Student: Which surface of the target does this antibody Fv cover?

Tutor: It covers a glycine-rich loop, the helix that follows it and neighbouring hydrophobic patches on a PTS EIIB type-3 domain-containing protein from Erysipelotrichaceae bacterium. All structures and outcomes here are computed, not measured.

Student: The target sequence is: MKKIGLFCVGGLTTTLLVNKMKKIANEQGYPLDISAYPTIEMDVKGKNCDLIILGPQAASSLKDVERKYPNKKVMVCDMLAFSQIDAKKILEAAKALLES

The starting design is: VH: QVQLQQSGTELVMPGASVKMSCKASGYNITKYFMHWVKQRPGQGLEWIGSIFPAFDFISHNEKFKGKATLTVDESSSTAYMQLSSLTSEDSAVYFCSRQVLFEDYFDYWGQGTSVTVSS VL: DIVLTQSPAILSVSPGERVSFSCRASQNVYNIFHWYQQRTNESPRLIIKYANQLASGIPSRFSGSGSGTDFTLSINSVESEDIADYYCQQTLQFPVTFGGGTKLELK

Structure prediction before any mutation:
Amino acid sequence: MKKIGLFCVGGLTTTLLVNKMKKIANEQGYPLDISAYPTIEMDVKGKNCDLIILGPQAASSLKDVERKYPNKKVMVCDMLAFSQIDAKKILEAAKALLES
Amino acid sequence: QVQLQQSGTELVMPGASVKMSCKASGYNITKYFMHWVKQRPGQGLEWIGSIFPAFDFISHNEKFKGKATLTVDESSSTAYMQLSSLTSEDSAVYFCSRQVLFEDYFDYWGQGTSVTVSS
Amino acid sequence: DIVLTQSPAILSVSPGERVSFSCRASQNVYNIFHWYQQRTNESPRLIIKYANQLASGIPSRFSGSGSGTDFTLSINSVESEDIADYYCQQTLQFPVTFGGGTKLELK
Repeated sequence: MKKIGLFCVGGLTTTLLVNKMKKIANEQGYPLDISAYPTIEMDVKGKNCDLIILGPQAASSLKDVERKYPNKKVMVCDMLAFSQIDAKKILEAAKALLES
Repeated sequence: QVQLQQSGTELVMPGASVKMSCKASGYNITKYFMHWVKQRPGQGLEWIGSIFPAFDFISHNEKFKGKATLTVDESSSTAYMQLSSLTSEDSAVYFCSRQVLFEDYFDYWGQGTSVTVSS
Repeated sequence: DIVLTQSPAILSVSPGERVSFSCRASQNVYNIFHWYQQRTNESPRLIIKYANQLASGIPSRFSGSGSGTDFTLSINSVESEDIADYYCQQTLQFPVTFGGGTKLELK
């Protein structure tokens, strides 16, 4: 089971997003281990992820995260999809990157 | 202008149920968290649970699973909480409160509904 | 569950004095932490969001500080309208939890 870390400000909304992404993944027969973390936990939590998703507000950190984890897949979450809790669009982008 | 208007005082018998309302105006009730909070007389605040209708999401404090049932009627813009199997420990003021998506604080509160369970 | 412990239970001060409220979380909540004021027979009201940001309409004599597990609410010159109960809250994760409250009263 692949591990996805969503790194953003945290809180109740990100729990909602992660739960919806996991539900959709299970319904598609592609179960994933998805967790949300505050961005400041990147050094500790990022090392255990197969894919790192940065929330849109952390987009400026992309190059630093890629430099820290050169062998991991890293993406920035689409701003519109994030703001609308479009879990399906975010999940499909993540799956595409995992499969690349 | 956002406003949460709660239903009036309830005096009920032990073992009964009560259903209270929280009418939201000034925004779309389905696109926000609605939280419910209990406050016993002279006591602090205790989170009961929350509902987010647009995402079919409900979460309860474990203490209130089976006690509290949360629903929303979109057409009337009203949130409901039903308390079942009432005891004197359920005598309290109950607040509804809103949370904006991605803002993790409760920004607007209803005026509270007082429930008294008589023996 | 994340337990929030407020101290002291009661603060007694004279008008114009500086006062501070303490809240400790049982685990790291970063800055996903807020303060509420509740006057007698009123609903709670948000005063500080995200540990240190003043809420809309709240007087500048209120301030918040801290991160992680130790948080402080301060009023730099207490006024009579500040007499209330004060609650801390974490919203990092479910279940949402509040501190037990600190009552502010005048001497």

I number each chain sequentially, marking binder residues HC (heavy chain) or LC (light chain) and leaving target residues unprefixed. LC T91 rests against L12. What does LC T91W do?

Tutor: The modelled interface deteriorates, so the starting design remains the parent, our best so far. The tryptophan only grazes G11 and L12, LC V96 loses L12, and the HC D104 hydrogen bond moves from the backbone of L12 to that of G10. The ring is probably too bulky here.

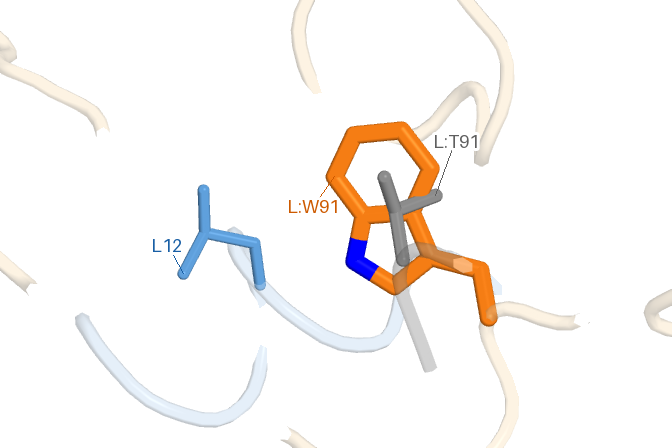
LC T91W is shown beside L12, with the old side chain gray, the new one orange and target residues blue. In every panel, a dashed line is a polar contact in that particular model; the discussion ignores those that don't recur across predictions.

Student: HC F33 contacts L12, T13 and L16, HC F57 meets L16, LC L92 grazes G11 and L12, and LC V96 meets L12. What about HC F33R, HC F57L, LC L92Q and LC V96A?

Tutor: This design is predicted to bind far worse and has no reliable placement. Putting a charge against target leucines while shrinking their other partners may explain it.

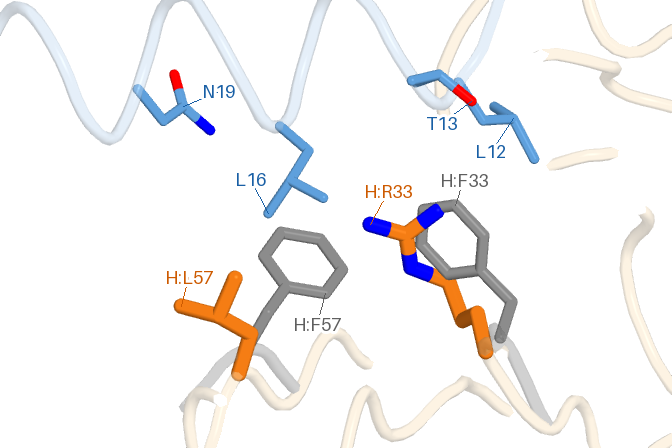
HC F33R and HC F57L are overlaid on the parent's pose near L12, T13, L16 and N19.

Student: Next come HC D104K, LC Y30Q and LC L92I. The aspartate hydrogen-bonds to the L12 backbone, the tyrosine contacts P38, I40 and E41, and the leucine skims G11 and L12.

Tutor: The modelled interaction gets much weaker. No dependable pose emerges, though lysine's inability to accept the aspartate's hydrogen bond is a plausible cause.

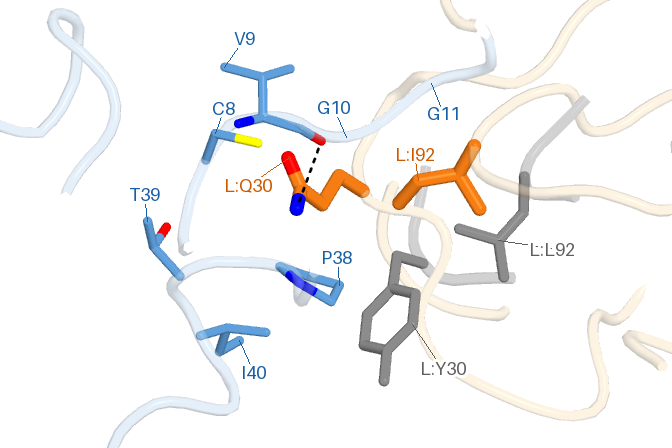
LC Y30Q and LC L92I appear with target residues including V9, G11, P38 and I40.

Student: And HC Q99N, HC D104E, LC I32Q and LC Q93R? Besides the aspartate's bond, the old contacts are faint: HC Q99 with L12 and T13, LC I32 with V9 and G11, and LC Q93 with L12.

Tutor: The modelled interface improves, and this becomes the parent. HC E104 lies against G11 and L12 and hydrogen-bonds to the L12 and T13 backbones and the T13 side chain. The other three still touch lightly. Glutamate's longer reach may suit the exposed amides at the helix start, but no change is isolated.

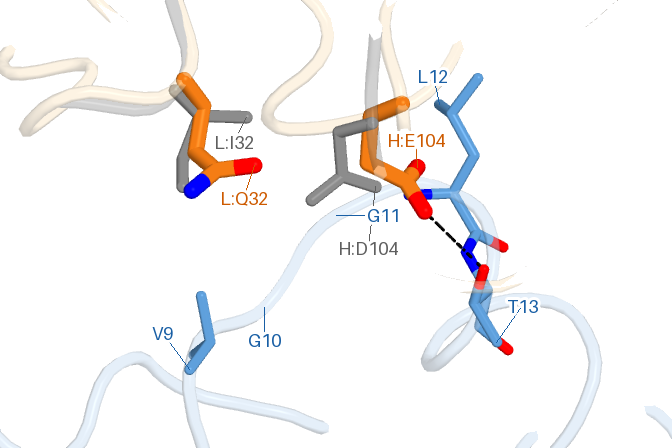
HC D104E and LC I32Q are drawn with V9 through T13.

Student: What of HC F102V, HC E104K, LC L92R and LC R93S? HC F102 contacts T13, F82, S83 and I85, HC E104 holds the helix start, LC L92 now bonds backbone to backbone with G11, and LC R93 brushes L12.

Tutor: Predicted binding is far worse, with no trustworthy pose. A helix's amino end tends to favor negative charge, so lysine is suspect, as is losing the aromatic ring.

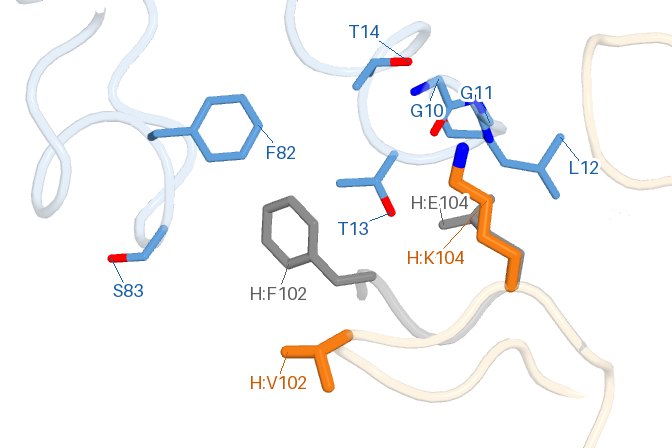
HC F102V and HC E104K are superposed on the parent's pose near L12, T13, F82 and S83.

Student: HC F52 touches L16, HC F55 touches L16 and I85, and LC F94 touches L12 and T15. How do HC F52Y, HC F55I and LC F94H fare?

Tutor: The modelled interface deteriorates sharply. Both HC replacements keep their partners, but the histidine loses T15, HC F33 loses L12 and HC F102 loses I85. Despite gains elsewhere, the altered shapes and added polarity seem to fit this hydrophobic surface less well.

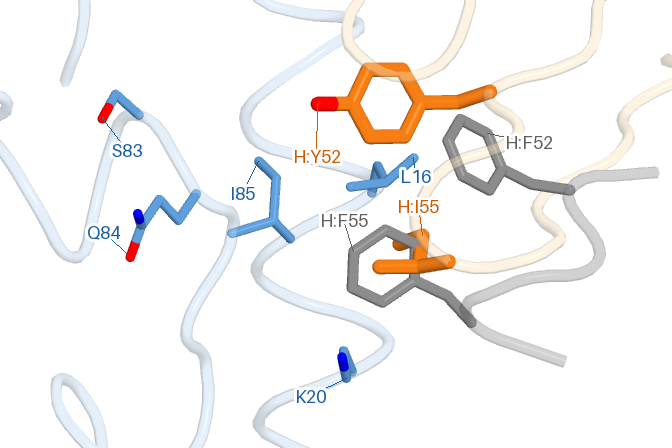
HC F55I and HC F52Y are shown with L16, K20 and I85.

Student: Consider HC H35Y, HC E104R and LC F94V. The histidine just reaches L12, the glutamate bonds to L12 and T13, and the phenylalanine covers L12 and T15.

Tutor: The modelled interaction gets far weaker, and the binder's position is uncertain. Charge reversal could be responsible, as could reshaping the pocket around L12.

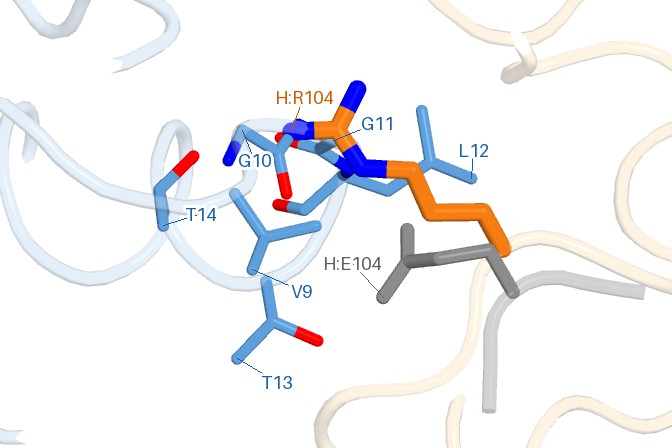
HC E104R is overlaid on the parent's pose beside V9 through T14.

Student: What happens with HC P53A, HC A54S and LC N31Q, where none of the old residues consistently touches the target?

Tutor: The design is predicted to bind better, and all three changes carry forward. The new residues make no lasting contact either, so contacts don't explain the gain.

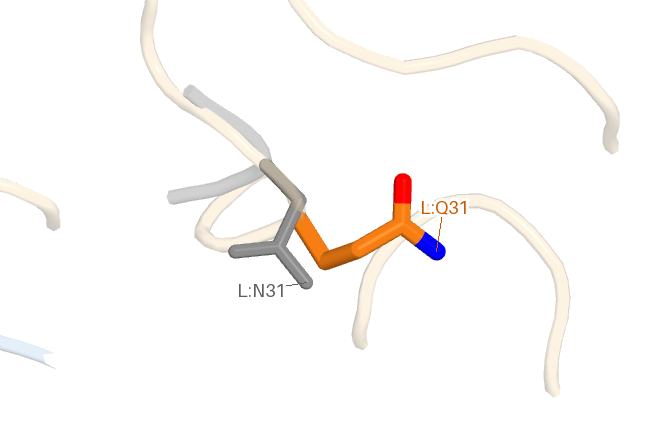
LC N31Q is shown with no target residue close enough to draw.

Student: LC Y30 lies against P38 and I40 and hydrogen-bonds to E41. What does LC Y30T do?

Tutor: The modelled interaction gets stronger, giving a new parent. Threonine keeps only I40, but LC N28 now reaches I40 too, and LC L92 meets P38. The smaller side chain may let its neighbours settle closer.

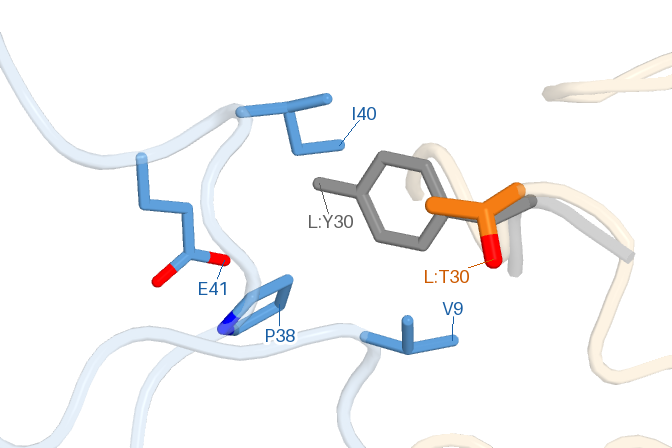
LC Y30T appears with V9, P38, I40 and E41.

Student: Now HC F33W, HC F57V, HC L101N and LC L92M. In this parent, HC F33 contacts L12 and L16, HC F57 spans T15, L16 and N19, HC L101 meets T13, and LC L92 engages G11 and P38.

Tutor: It is predicted to bind much worse. The tryptophan and valine keep only L16, and methionine loses the G11 backbone bond, though asparagine retains T13. Poorer coverage of the helix probably contributes.

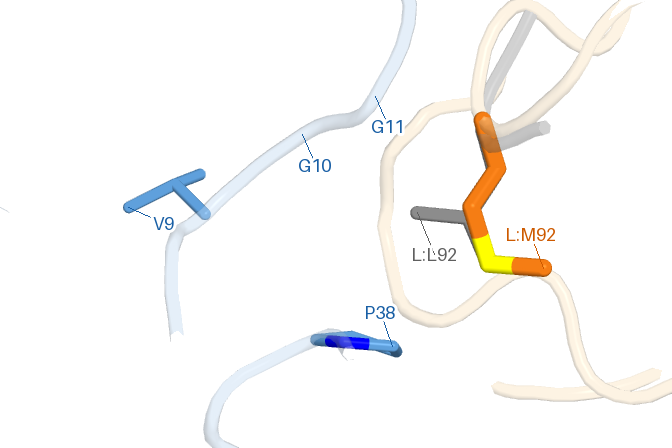
LC L92M is drawn beside V9, G10, G11 and P38.

Student: How about HC F102P, LC Q32E, LC L92A and LC R93Q? The phenylalanine bridges T13, F82, S83 and I85, the glutamine skims V9 and G10, the leucine engages G11 and P38, and the arginine now forms a salt bridge with E41.

Tutor: The modelled interface deteriorates greatly. Backbone bonds survive and LC E32 sits against V9 and G10, but proline gives up packing against T13 and I85, alanine loses P38, and the salt bridge disappears. Those side-chain losses likely outweigh the gains.

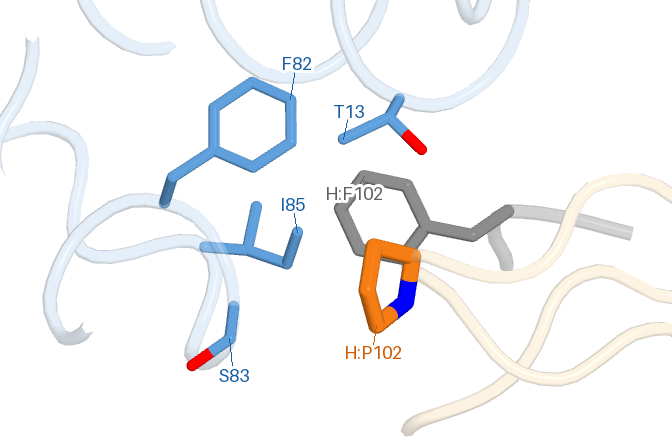
HC F102P is shown with T13, F82, S83 and I85.

Student: And HC F55L, HC F57L, HC F102T and LC F94M? HC F55 contacts L16, K20, I85 and, through a backbone bond, K23. HC F57 covers T15, L16 and N19, HC F102 is as before, and LC F94 meets L12 and T15.

Tutor: Here the modelled interaction is far weaker. HC L55 loses L16 and K23, HC L57 trades T15 and N19 for K20, and threonine keeps only its backbone bond to T13. Methionine retains both partners. The broad HC rings seem to cover surface that smaller residues cannot.

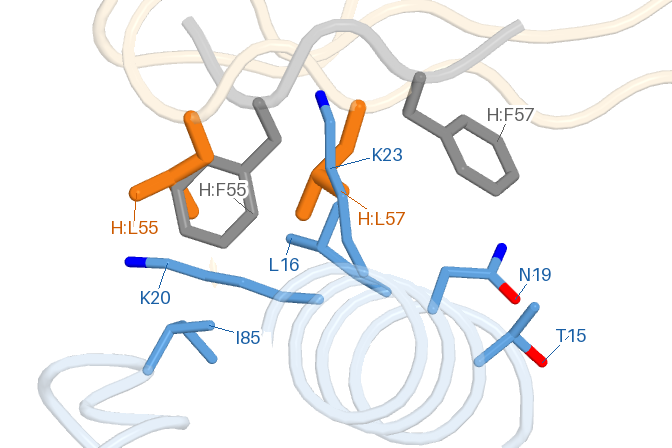
HC F55L and HC F57L appear with T15, L16, N19, K20, K23 and I85.

Student: What about HC E104H alone, replacing the glutamate that contacts G11 and bonds to L12 and T13?

Tutor: It is predicted to bind worse, so the parent stays. Histidine makes the same contacts, while elsewhere HC F55 loses its K23 bond and HC F33 gains T13. Local contacts don't explain the decline, but negative charge may suit the helix start better.

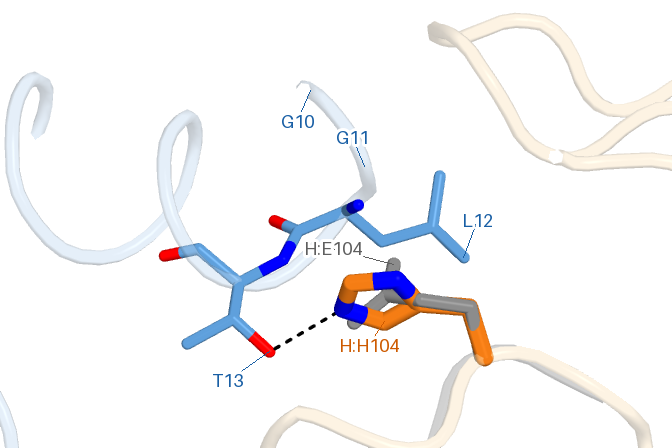
HC E104H is drawn with G10 through T13.

Student: HC F57 lies along T15, L16 and N19, HC N99 grazes L12, and HC E104 caps the helix. What follows from HC F57P, HC N99D and HC E104P?

Tutor: The modelled interface deteriorates severely, leaving no credible pose. The prolines remove a ring and a carboxylate and may also distort their loops.

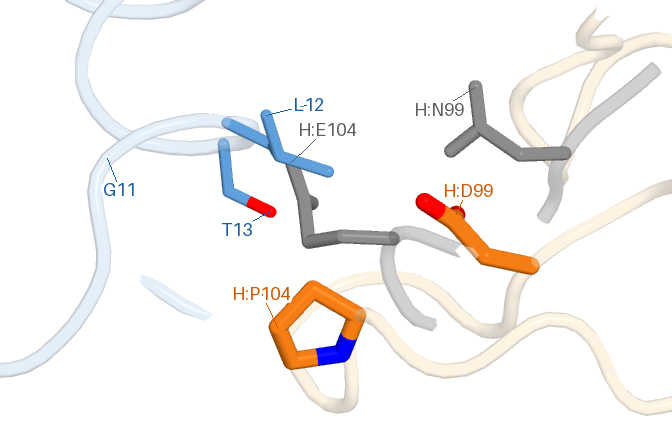
HC E104P and HC N99D are shown near G11, L12 and T13.

Student: Take HC F33W, HC L101H, HC F102G and HC E104T. The first old residue touches L12 and L16, and the others all touch T13, with HC F102 also reaching F82, S83 and I85.

Tutor: Predicted binding is far worse, and the placement is too uncertain to read. Disturbing several partners of T13 together may be the cause.

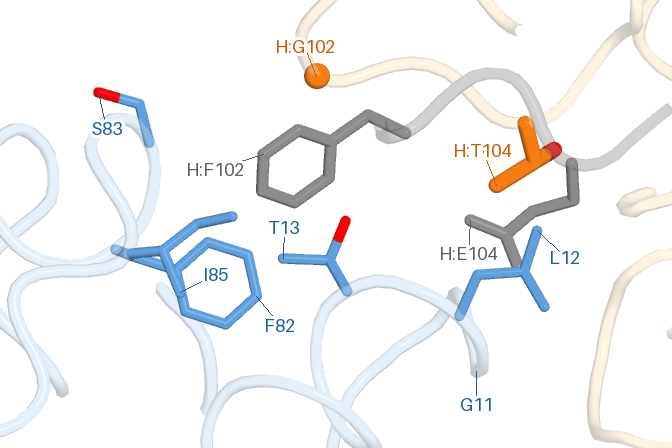
HC F102G and HC E104T appear with G11, L12, T13, F82, S83 and I85.

Student: Which design is best overall?

Tutor: The one carrying HC P53A, HC A54S, HC Q99N, HC D104E, LC Y30T, LC N31Q, LC I32Q and LC Q93R. It is predicted to bind far better than the start, with a confidently modelled interface.

Its sequence is: VH: QVQLQQSGTELVMPGASVKMSCKASGYNITKYFMHWVKQRPGQGLEWIGSIFASFDFISHNEKFKGKATLTVDESSSTAYMQLSSLTSEDSAVYFCSRNVLFEEYFDYWGQGTSVTVSS VL: DIVLTQSPAILSVSPGERVSFSCRASQNVTQQFHWYQQRTNESPRLIIKYANQLASGIPSRFSGSGSGTDFTLSINSVESEDIADYYCQQTLRFPVTFGGGTKLELK

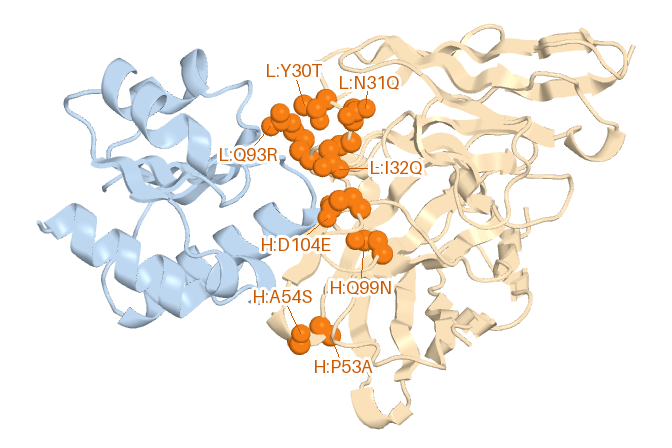
The whole final complex shows the target in pale blue, the binder in pale orange and the changed side chains as orange spheres.

Student: So what does this target want from a binder?

Tutor: The predictions favor glutamate at HC 104, accepting hydrogen bonds where the helix begins at L12 and T13. They favor phenylalanines at HC 33, 52, 55 and 57 and LC 94 over the surface around L12 and L16, and at HC 102 against F82, S83 and I85, although those rings are only ever changed in groups.

Threonine is preferred to tryptophan at LC 91 and to tyrosine at LC 30, each supported by a single change. The best model also has LC V96 against L12, LC L92 against P38 and LC R93 paired with E41. The predictions argue against positive charge at HC 104, crowding L12, and swapping the interface phenylalanines for smaller or more polar residues.